# Substitutions in an antibody Fv against a DUF3368 protein

The target was a DUF3368 domain-containing protein from Gammaproteobacteria, possibly just one domain of it.

Target sequence: MKVFCNTTPFIALSIVNQLALLPTLFGKIYAVDAVAEECAHGGPVSVPALGTLEWVEIIKSEPCESLILLELDKGEKHTLDMAHRMSADQVIIDEKLERDLGEYLGLNITGTLGILLKAK

The binder was an antibody Fv, numbered sequentially along each of its chains, VH and VL.

Starting design: VH: EVQLVESGGGLVQPGGSLRLSCAASGFTFSGNAMHWVRQAPGKGLEWVGAIWIVAGYTNYADSVKGRFTISADTSKNTAYLQMNSLRAEDTAVYYCARDQVEYGSDFFHYWGQGTLVTVSS VL: DIQMTQSPSSLSASVGDRVTITCRASQVVYKELAWYQQKPGKAPKLLIYAASKLQSGVPSRFSGSGSGTDFTLTISSLQPEDFATYYCQQAFSKPWTFGQGTKVEIK

In silico complex, binder last:
Amino acid sequence: MKVFCNTTPFIALSIVNQLALLPTLFGKIYAVDAVAEECAHGGPVSVPALGTLEWVEIIKSEPCESLILLELDKGEKHTLDMAHRMSADQVIIDEKLERDLGEYLGLNITGTLGILLKAK
Amino acid sequence: EVQLVESGGGLVQPGGSLRLSCAASGFTFSGNAMHWVRQAPGKGLEWVGAIWIVAGYTNYADSVKGRFTISADTSKNTAYLQMNSLRAEDTAVYYCARDQVEYGSDFFHYWGQGTLVTVSS
Amino acid sequence: DIQMTQSPSSLSASVGDRVTITCRASQVVYKELAWYQQKPGKAPKLLIYAASKLQSGVPSRFSGSGSGTDFTLTISSLQPEDFATYYCQQAFSKPWTFGQGTKVEIK
């Protein structure tokens, strides 16, 4: 099962102390290197370094040439690009434009709220 | 230690049905997938499908889609392969396989011994 | 679907020989590649995962290398118990696909 998670859901789940739901529901989670960098350097919220989580696979992304993804930031663009290349079974994304583009690519999209509801 | 034991194989006529079981022990049925892989006599390995039990997600190879159904009973720690509309080309040894106990992967770290399904007139 | 092509289809080697088996993917699979050993009448056994990681309990004479599309399984000093068929498998994109197998025979 190929499951990708973007920066915002990692942060949101960390804030509510529910990060462990990801491995419980999906096992291994893929994060592109740009997302790992964003989690390491982003904001005042303490997200565990993704490289220290045994259930996170950090995958290096290729330069993305997709014109449809141009409006996304680096983490979002590379997450959708790699999820598409790998035919991901689930992509965890909160931002509306990224979700819309993920659905356009034929990906199964859920957000932080969907994760919390699935755990109930 | 992880153990996987398949059962339910046998001889069946074309168009018939058969249900295979994969009894698992030594791990928790969470976050991990249970895969079915088959091997026709004298041939290579073919992935059949899988269930991601906690996620409630199943996926199948095109060759069996619509005919085979994978399910699980977590109370019995058992996965099932329901095979309908069987064809001669479905003749194979059927293995269940799974990834590493702690974290899901799409590598087959553990395999059962296999159970033979023969589809013949 | 990603096609996996192994080379050679079969080989004969003597105990102590260095054996090399190659696997080529029809598209980039990065490091999402495993190697399995299968003896007659037995289930496959994982040897190498993630292209180069040795599975626990597998002898160190087995090694994997490569990334992208071209991968190699090496047995540094062939032993009598290494008589088997070897398969590569990609885990990059469903369906998970296997190479056609390489039969290793001991002279």

The target site included the N-terminal Met1 and Lys2, residues 23 to 28, Glu54 and Trp55, and a helix and loop spanning Met82 to Asp89. All structures and outcomes came from computational prediction, and none was confirmed by experiment. Each variant was built from and compared with the best design so far, called the reference.

## VH alanine 55 to leucine

VH Ala55, in CDR-H2, packed against target Met1. The variant was predicted to bind about as well as the reference, which was retained. Leucine reached target Phe26 instead, while VH Val54 lost target Leu25, so gains and losses may have cancelled.

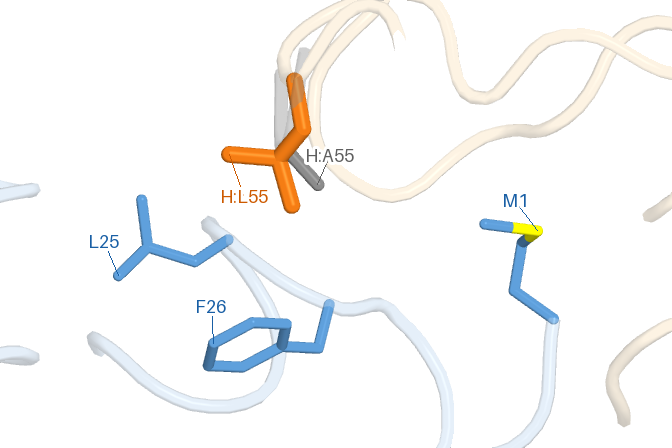
VH alanine 55 to leucine near target Met1, Leu25 and Phe26, with the old side chain gray, the new one orange and target residues blue. In every panel, a dashed line is a polar contact in that particular model; only those that persist from model to model count as bonds in the text.

## VH glycine 104 to tyrosine

VH Gly104, in CDR-H3, grazed target Lys28. Versus the reference, predicted binding was far weaker. The variant had no reliable pose; the loop may have needed glycine's small size or backbone freedom.

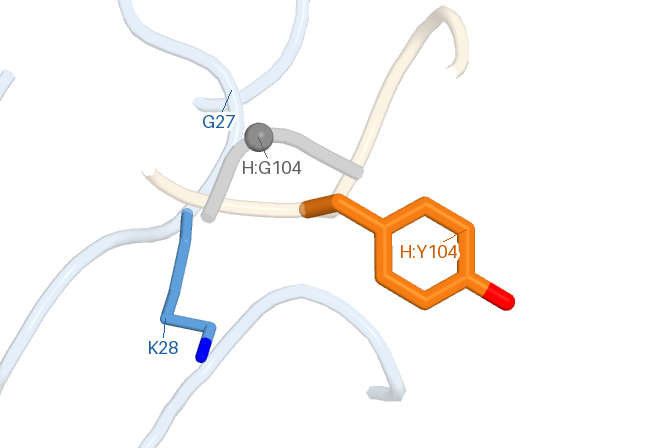
VH glycine 104 to tyrosine near target Gly27 and Lys28.

## VH serine 105 to asparagine and VL serine 93 to aspartate

VH Ser105 lightly touched target Lys28, and VL Ser93, in CDR-L3, hydrogen-bonded to target Ser87. Next to the reference, this variant was expected to bind far worse. It could not be placed confidently, leaving no contacts to show which substitution was responsible.

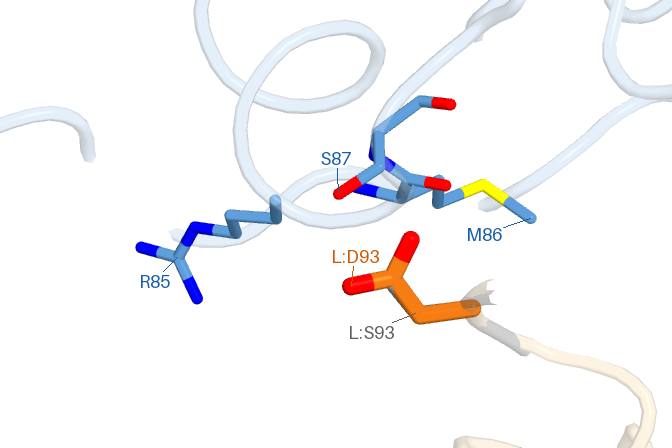
VL serine 93 to aspartate near target Arg85, Met86 and Ser87, with the variant overlaid on the earlier pose.

## VH glutamate 102 to proline and tyrosine 103 to glutamine

In CDR-H3, Glu102 sat near the like-charged target Glu54, against which VH Tyr103 packed. The variant performed better in prediction and became the reference. Proline packed against target Glu54 and Trp55, while glutamine only brushed Lys28 and Glu54. Relief of charge repulsion and a stiffer loop plausibly helped, although neither substitution was tested alone.

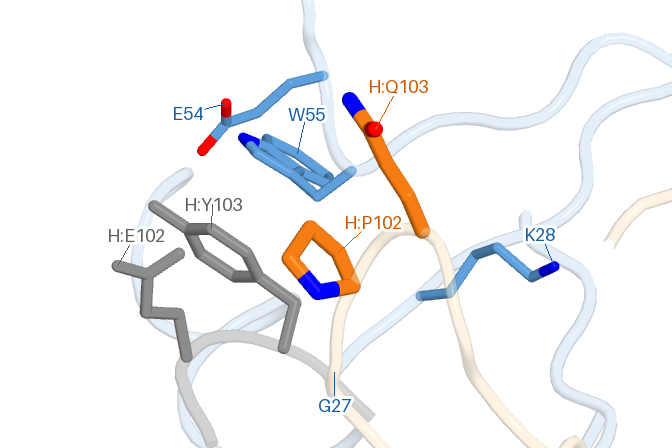
VH glutamate 102 to proline and tyrosine 103 to glutamine near target Lys28, Glu54 and Trp55, with the old binder overlaid on the new pose.

## VH tryptophan 52 to valine and VL phenylalanine 92 to valine

VH Trp52 rested against target Met1, and VL Phe92 against target Met82, Arg85 and Met86. Predicted binding was far looser than for the reference. No dependable pose emerged. Shrinking two aromatic side chains at once probably removed too much packing around the methionines.

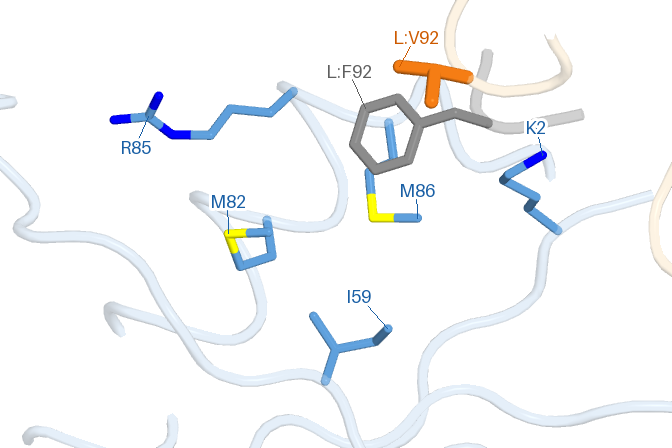
VL phenylalanine 92 to valine near target Met82, Arg85 and Met86.

## VH tyrosine 57 to phenylalanine and VL serine 93 to alanine

VH Tyr57 packed against target Met1 and Asp89 and hydrogen-bonded to the latter. VL Ser93 touched target Met86 and hydrogen-bonded to Ser87. Variant and reference were predicted to bind about the same, so the reference stayed.

Both hydrogen bonds disappeared, but phenylalanine kept target Met1 and reached Gln90, and alanine kept Met86. VH Asn59 took over bonding to target Asp89, perhaps compensating. Neither hydroxyl appeared essential.

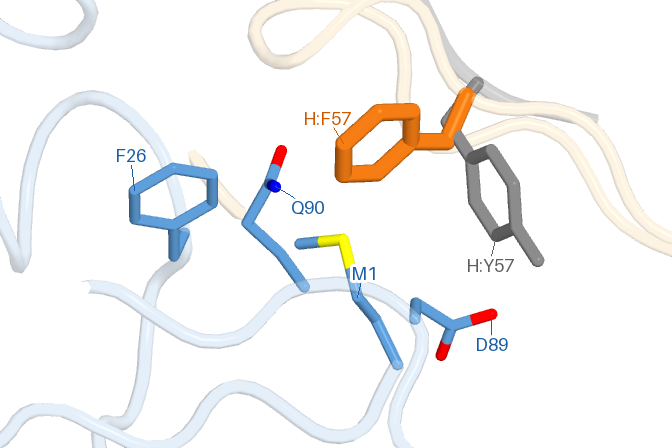
VH tyrosine 57 to phenylalanine near target Met1, Asp89 and Gln90.

## VH serine 105 to proline and VL serine 93 to threonine

VH Ser105 now packed against target Lys28, while VL Ser93 contacted target Met86 and Ser87. Next to the reference, the variant was modelled as binding far worse. Threonine kept serine's contacts and added a hydrogen bond to the target Arg85 backbone. Proline touched target Tyr30 instead of Lys28, and VH Tyr57 lost target Met1. Proline may have distorted CDR-H3, but its effect was not isolated.

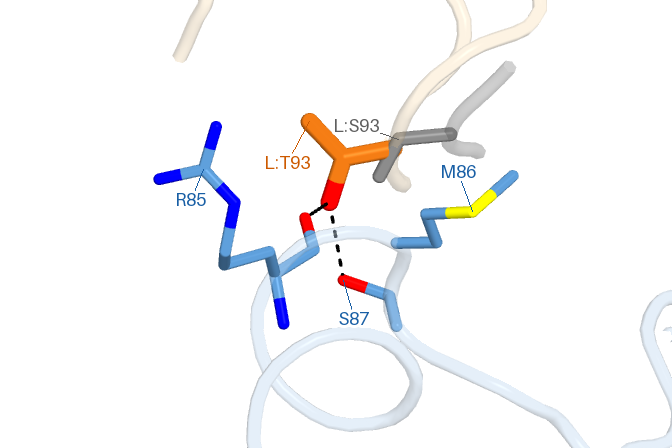
VL serine 93 to threonine near target Arg85, Met86 and Ser87.

## VH alanine 55 to leucine and VL phenylalanine 92 to leucine

VH Ala55 touched target Met1, and VL Phe92 covered target Met82, Arg85 and Met86. This variant outperformed the reference in prediction and replaced it.

VH Leu55 spanned target Met1, Leu25 and Phe26, a hydrophobic patch suited to its longer side chain. VL Leu92 kept only Met86, though VL Tyr30 gained packing there too, and VH Tyr57 lost target Asp89. Since Leu55 alone had been neutral in the starting design, the gain may have depended on Leu92 or the altered CDR-H3.

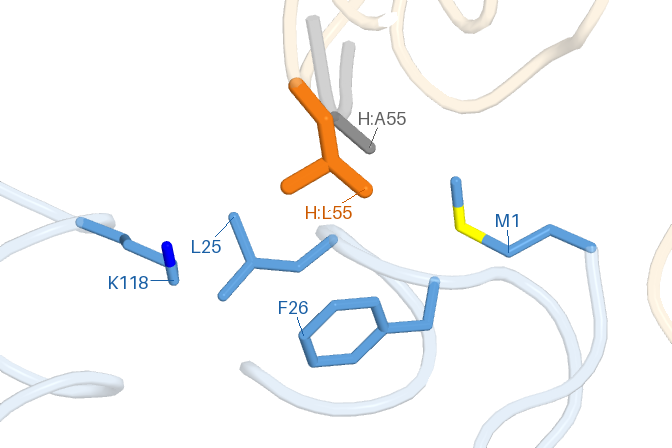
VH alanine 55 to leucine near target Met1, Leu25, Phe26 and Lys118.

## VH valine 54 to glycine and VL serine 93 to tyrosine

VH Val54 packed against target Leu25, and VL Ser93 now only skimmed target Ser87. The variant likely bound more loosely than the reference, according to the prediction. Tyrosine gained target Arg85 and Met86, but glycine made no lasting contact, and VH Leu55 also lost target Leu25. Uncovering that hydrophobic residue may have outweighed the gains.

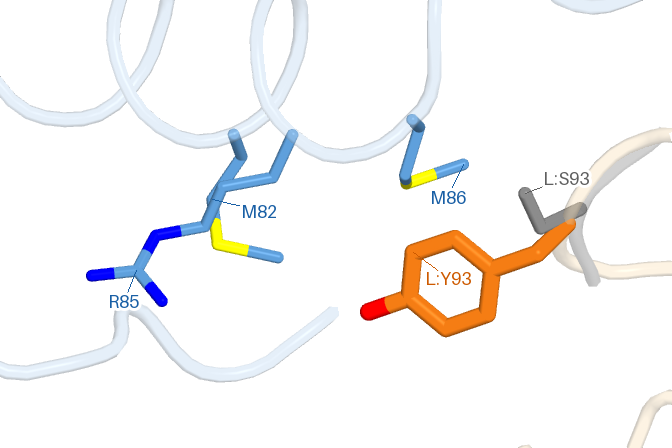
VL serine 93 to tyrosine near target Met82, Arg85 and Met86, with the old binder overlaid on the new pose.

## VL serine 93 to proline

VL Ser93 had only marginal contact with target Ser87. Versus the reference, the variant was predicted to bind tighter, and it was carried forward. Proline's contact was equally marginal, although VH Tyr57 regained its hydrogen bond to target Asp89. The contacts explained little; proline may have steadied CDR-L3 in a favorable shape.

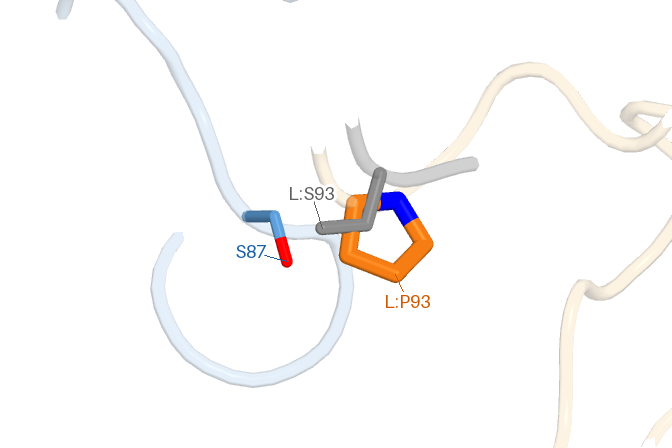
VL serine 93 to proline near target Ser87.

## VH glycine 31 to serine and VL leucine 92 to glutamine

VH Gly31, in CDR-H1, made a backbone-to-backbone hydrogen bond with target Thr24. VL Leu92 packed against target Lys2 and Met86. Next to the reference, expected binding was far worse. Serine held no steady contact, and glutamine lost Lys2 despite keeping Met86 and bonding to its backbone. Either the lost Thr24 bond or the greater polarity at VL 92 could have been costly.

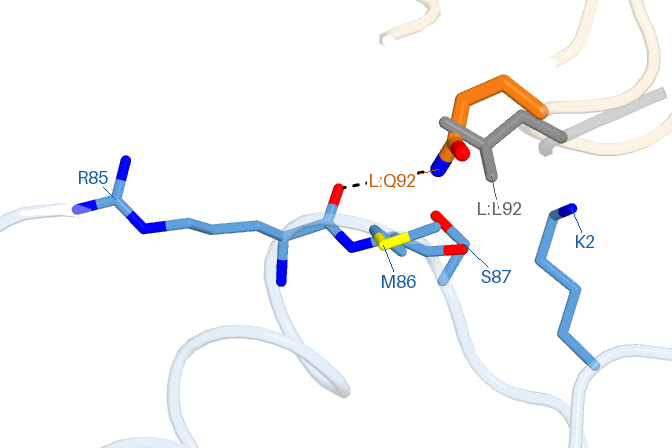
VL leucine 92 to glutamine near target Lys2 and Met86.

## VH glycine 31 to glutamate and aspartate 106 to tyrosine

VH Gly31 bonded to target Thr24. VH Asp106, in CDR-H3, packed against target Met1, hydrogen-bonded to its backbone and formed a salt bridge with Lys2. The variant performed far worse than the reference in prediction, and its pose was unresolved. Tyrosine could not supply that salt bridge, a plausible cause, though the glutamate may also have contributed.

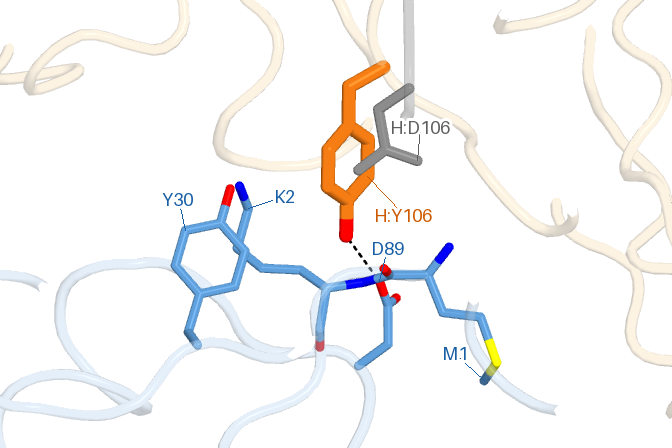
VH aspartate 106 to tyrosine near target Met1, Lys2 and Asp89.

## VH glycine 31 to leucine and VL alanine 91 to glutamate

Both old residues hydrogen-bonded through their backbones, VH Gly31 to target Thr24 and VL Ala91 to target Lys2. Predicted binding was far looser than for the reference. Glutamate kept the Lys2 bond, but leucine scarcely reached Thr24, and CDR-H3 lost contacts with target Glu54 and Trp55. All three replacements of Gly31 suggested little room for a side chain, although each came with a second substitution.

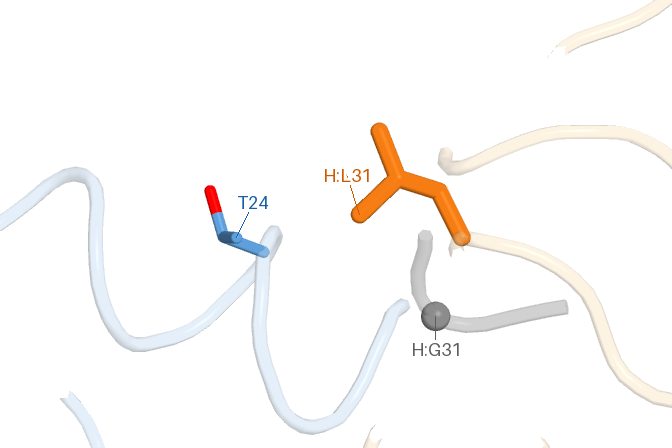
VH glycine 31 to leucine near target Thr24, with the old binder overlaid on the new pose.

## VL glutamate 32 to leucine

VL Glu32, in CDR-L1, packed against and salt-bridged target Lys2, hydrogen-bonded to target Tyr30, and lay near the like-charged Glu57. Versus the reference, computed binding was far weaker. Leucine kept only the Lys2 packing. This single substitution suggested that the carboxylate's polar bonds outweighed any repulsion from Glu57.

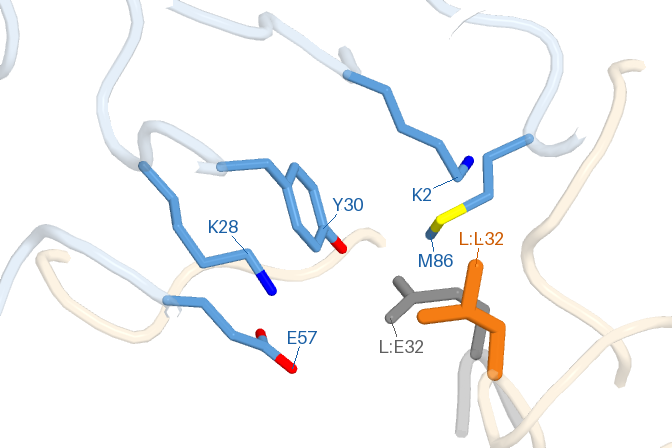
VL glutamate 32 to leucine near target Lys2, Tyr30 and Glu57.

## VH proline 102 to serine and VL tyrosine 30 to threonine

VH Pro102 packed against target Glu54 and Trp55. VL Tyr30 hydrogen-bonded to target Glu62 and packed against Glu62, Met82 and Met86. Next to the reference, the variant was predicted to bind far worse. Neither new residue held a stable contact, and VH Gln103 lost a hydrogen bond to the target Glu54 backbone. Losing packing at two separate patches was the likely cause.

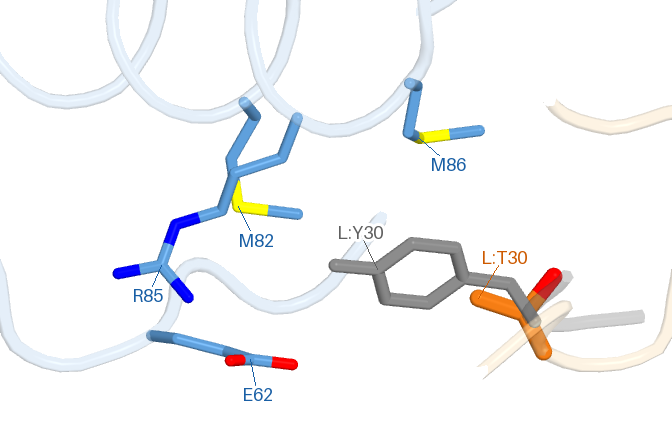
VL tyrosine 30 to threonine near target Glu62, Met82 and Met86.

## The resulting design

The best design carried VH Leu55, Pro102 and Gln103 with VL Leu92 and Pro93. It had a confidently modelled interface and was predicted to bind far better than the starting design.

Final design: VH: EVQLVESGGGLVQPGGSLRLSCAASGFTFSGNAMHWVRQAPGKGLEWVGAIWIVLGYTNYADSVKGRFTISADTSKNTAYLQMNSLRAEDTAVYYCARDQVPQGSDFFHYWGQGTLVTVSS VL: DIQMTQSPSSLSASVGDRVTITCRASQVVYKELAWYQQKPGKAPKLLIYAASKLQSGVPSRFSGSGSGTDFTLTISSLQPEDFATYYCQQALPKPWTFGQGTKVEIK

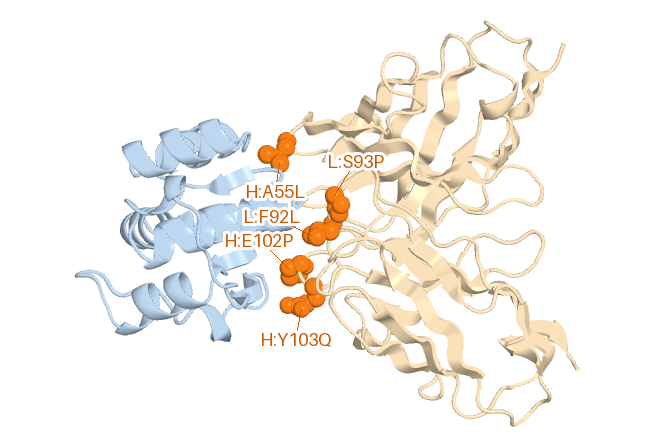
The final complex, with the target pale blue, the binder pale orange and side chains differing from the start as orange spheres.

## What this target wants from a binder

The predictions favored acidic side chains around target Lys2, at VL 32 and, less directly shown, VH 106. They favored hydrophobic cover for target Met1, Leu25 and Phe26 from VH Trp52, Leu55 and an aromatic residue at 57, and for target Met86 from VL Tyr30 and Leu92. Near target Glu54 and Trp55, VH Pro102 with Gln103 was preferred to glutamate with tyrosine. At VL 93, proline was favored despite making little contact.

The predictions argued against removing the VL Glu32 carboxylate or putting tyrosine at VH 104. On weaker evidence from paired substitutions, they also discouraged replacing VH Gly31 or Ser105 and trimming the packing residues to much smaller ones.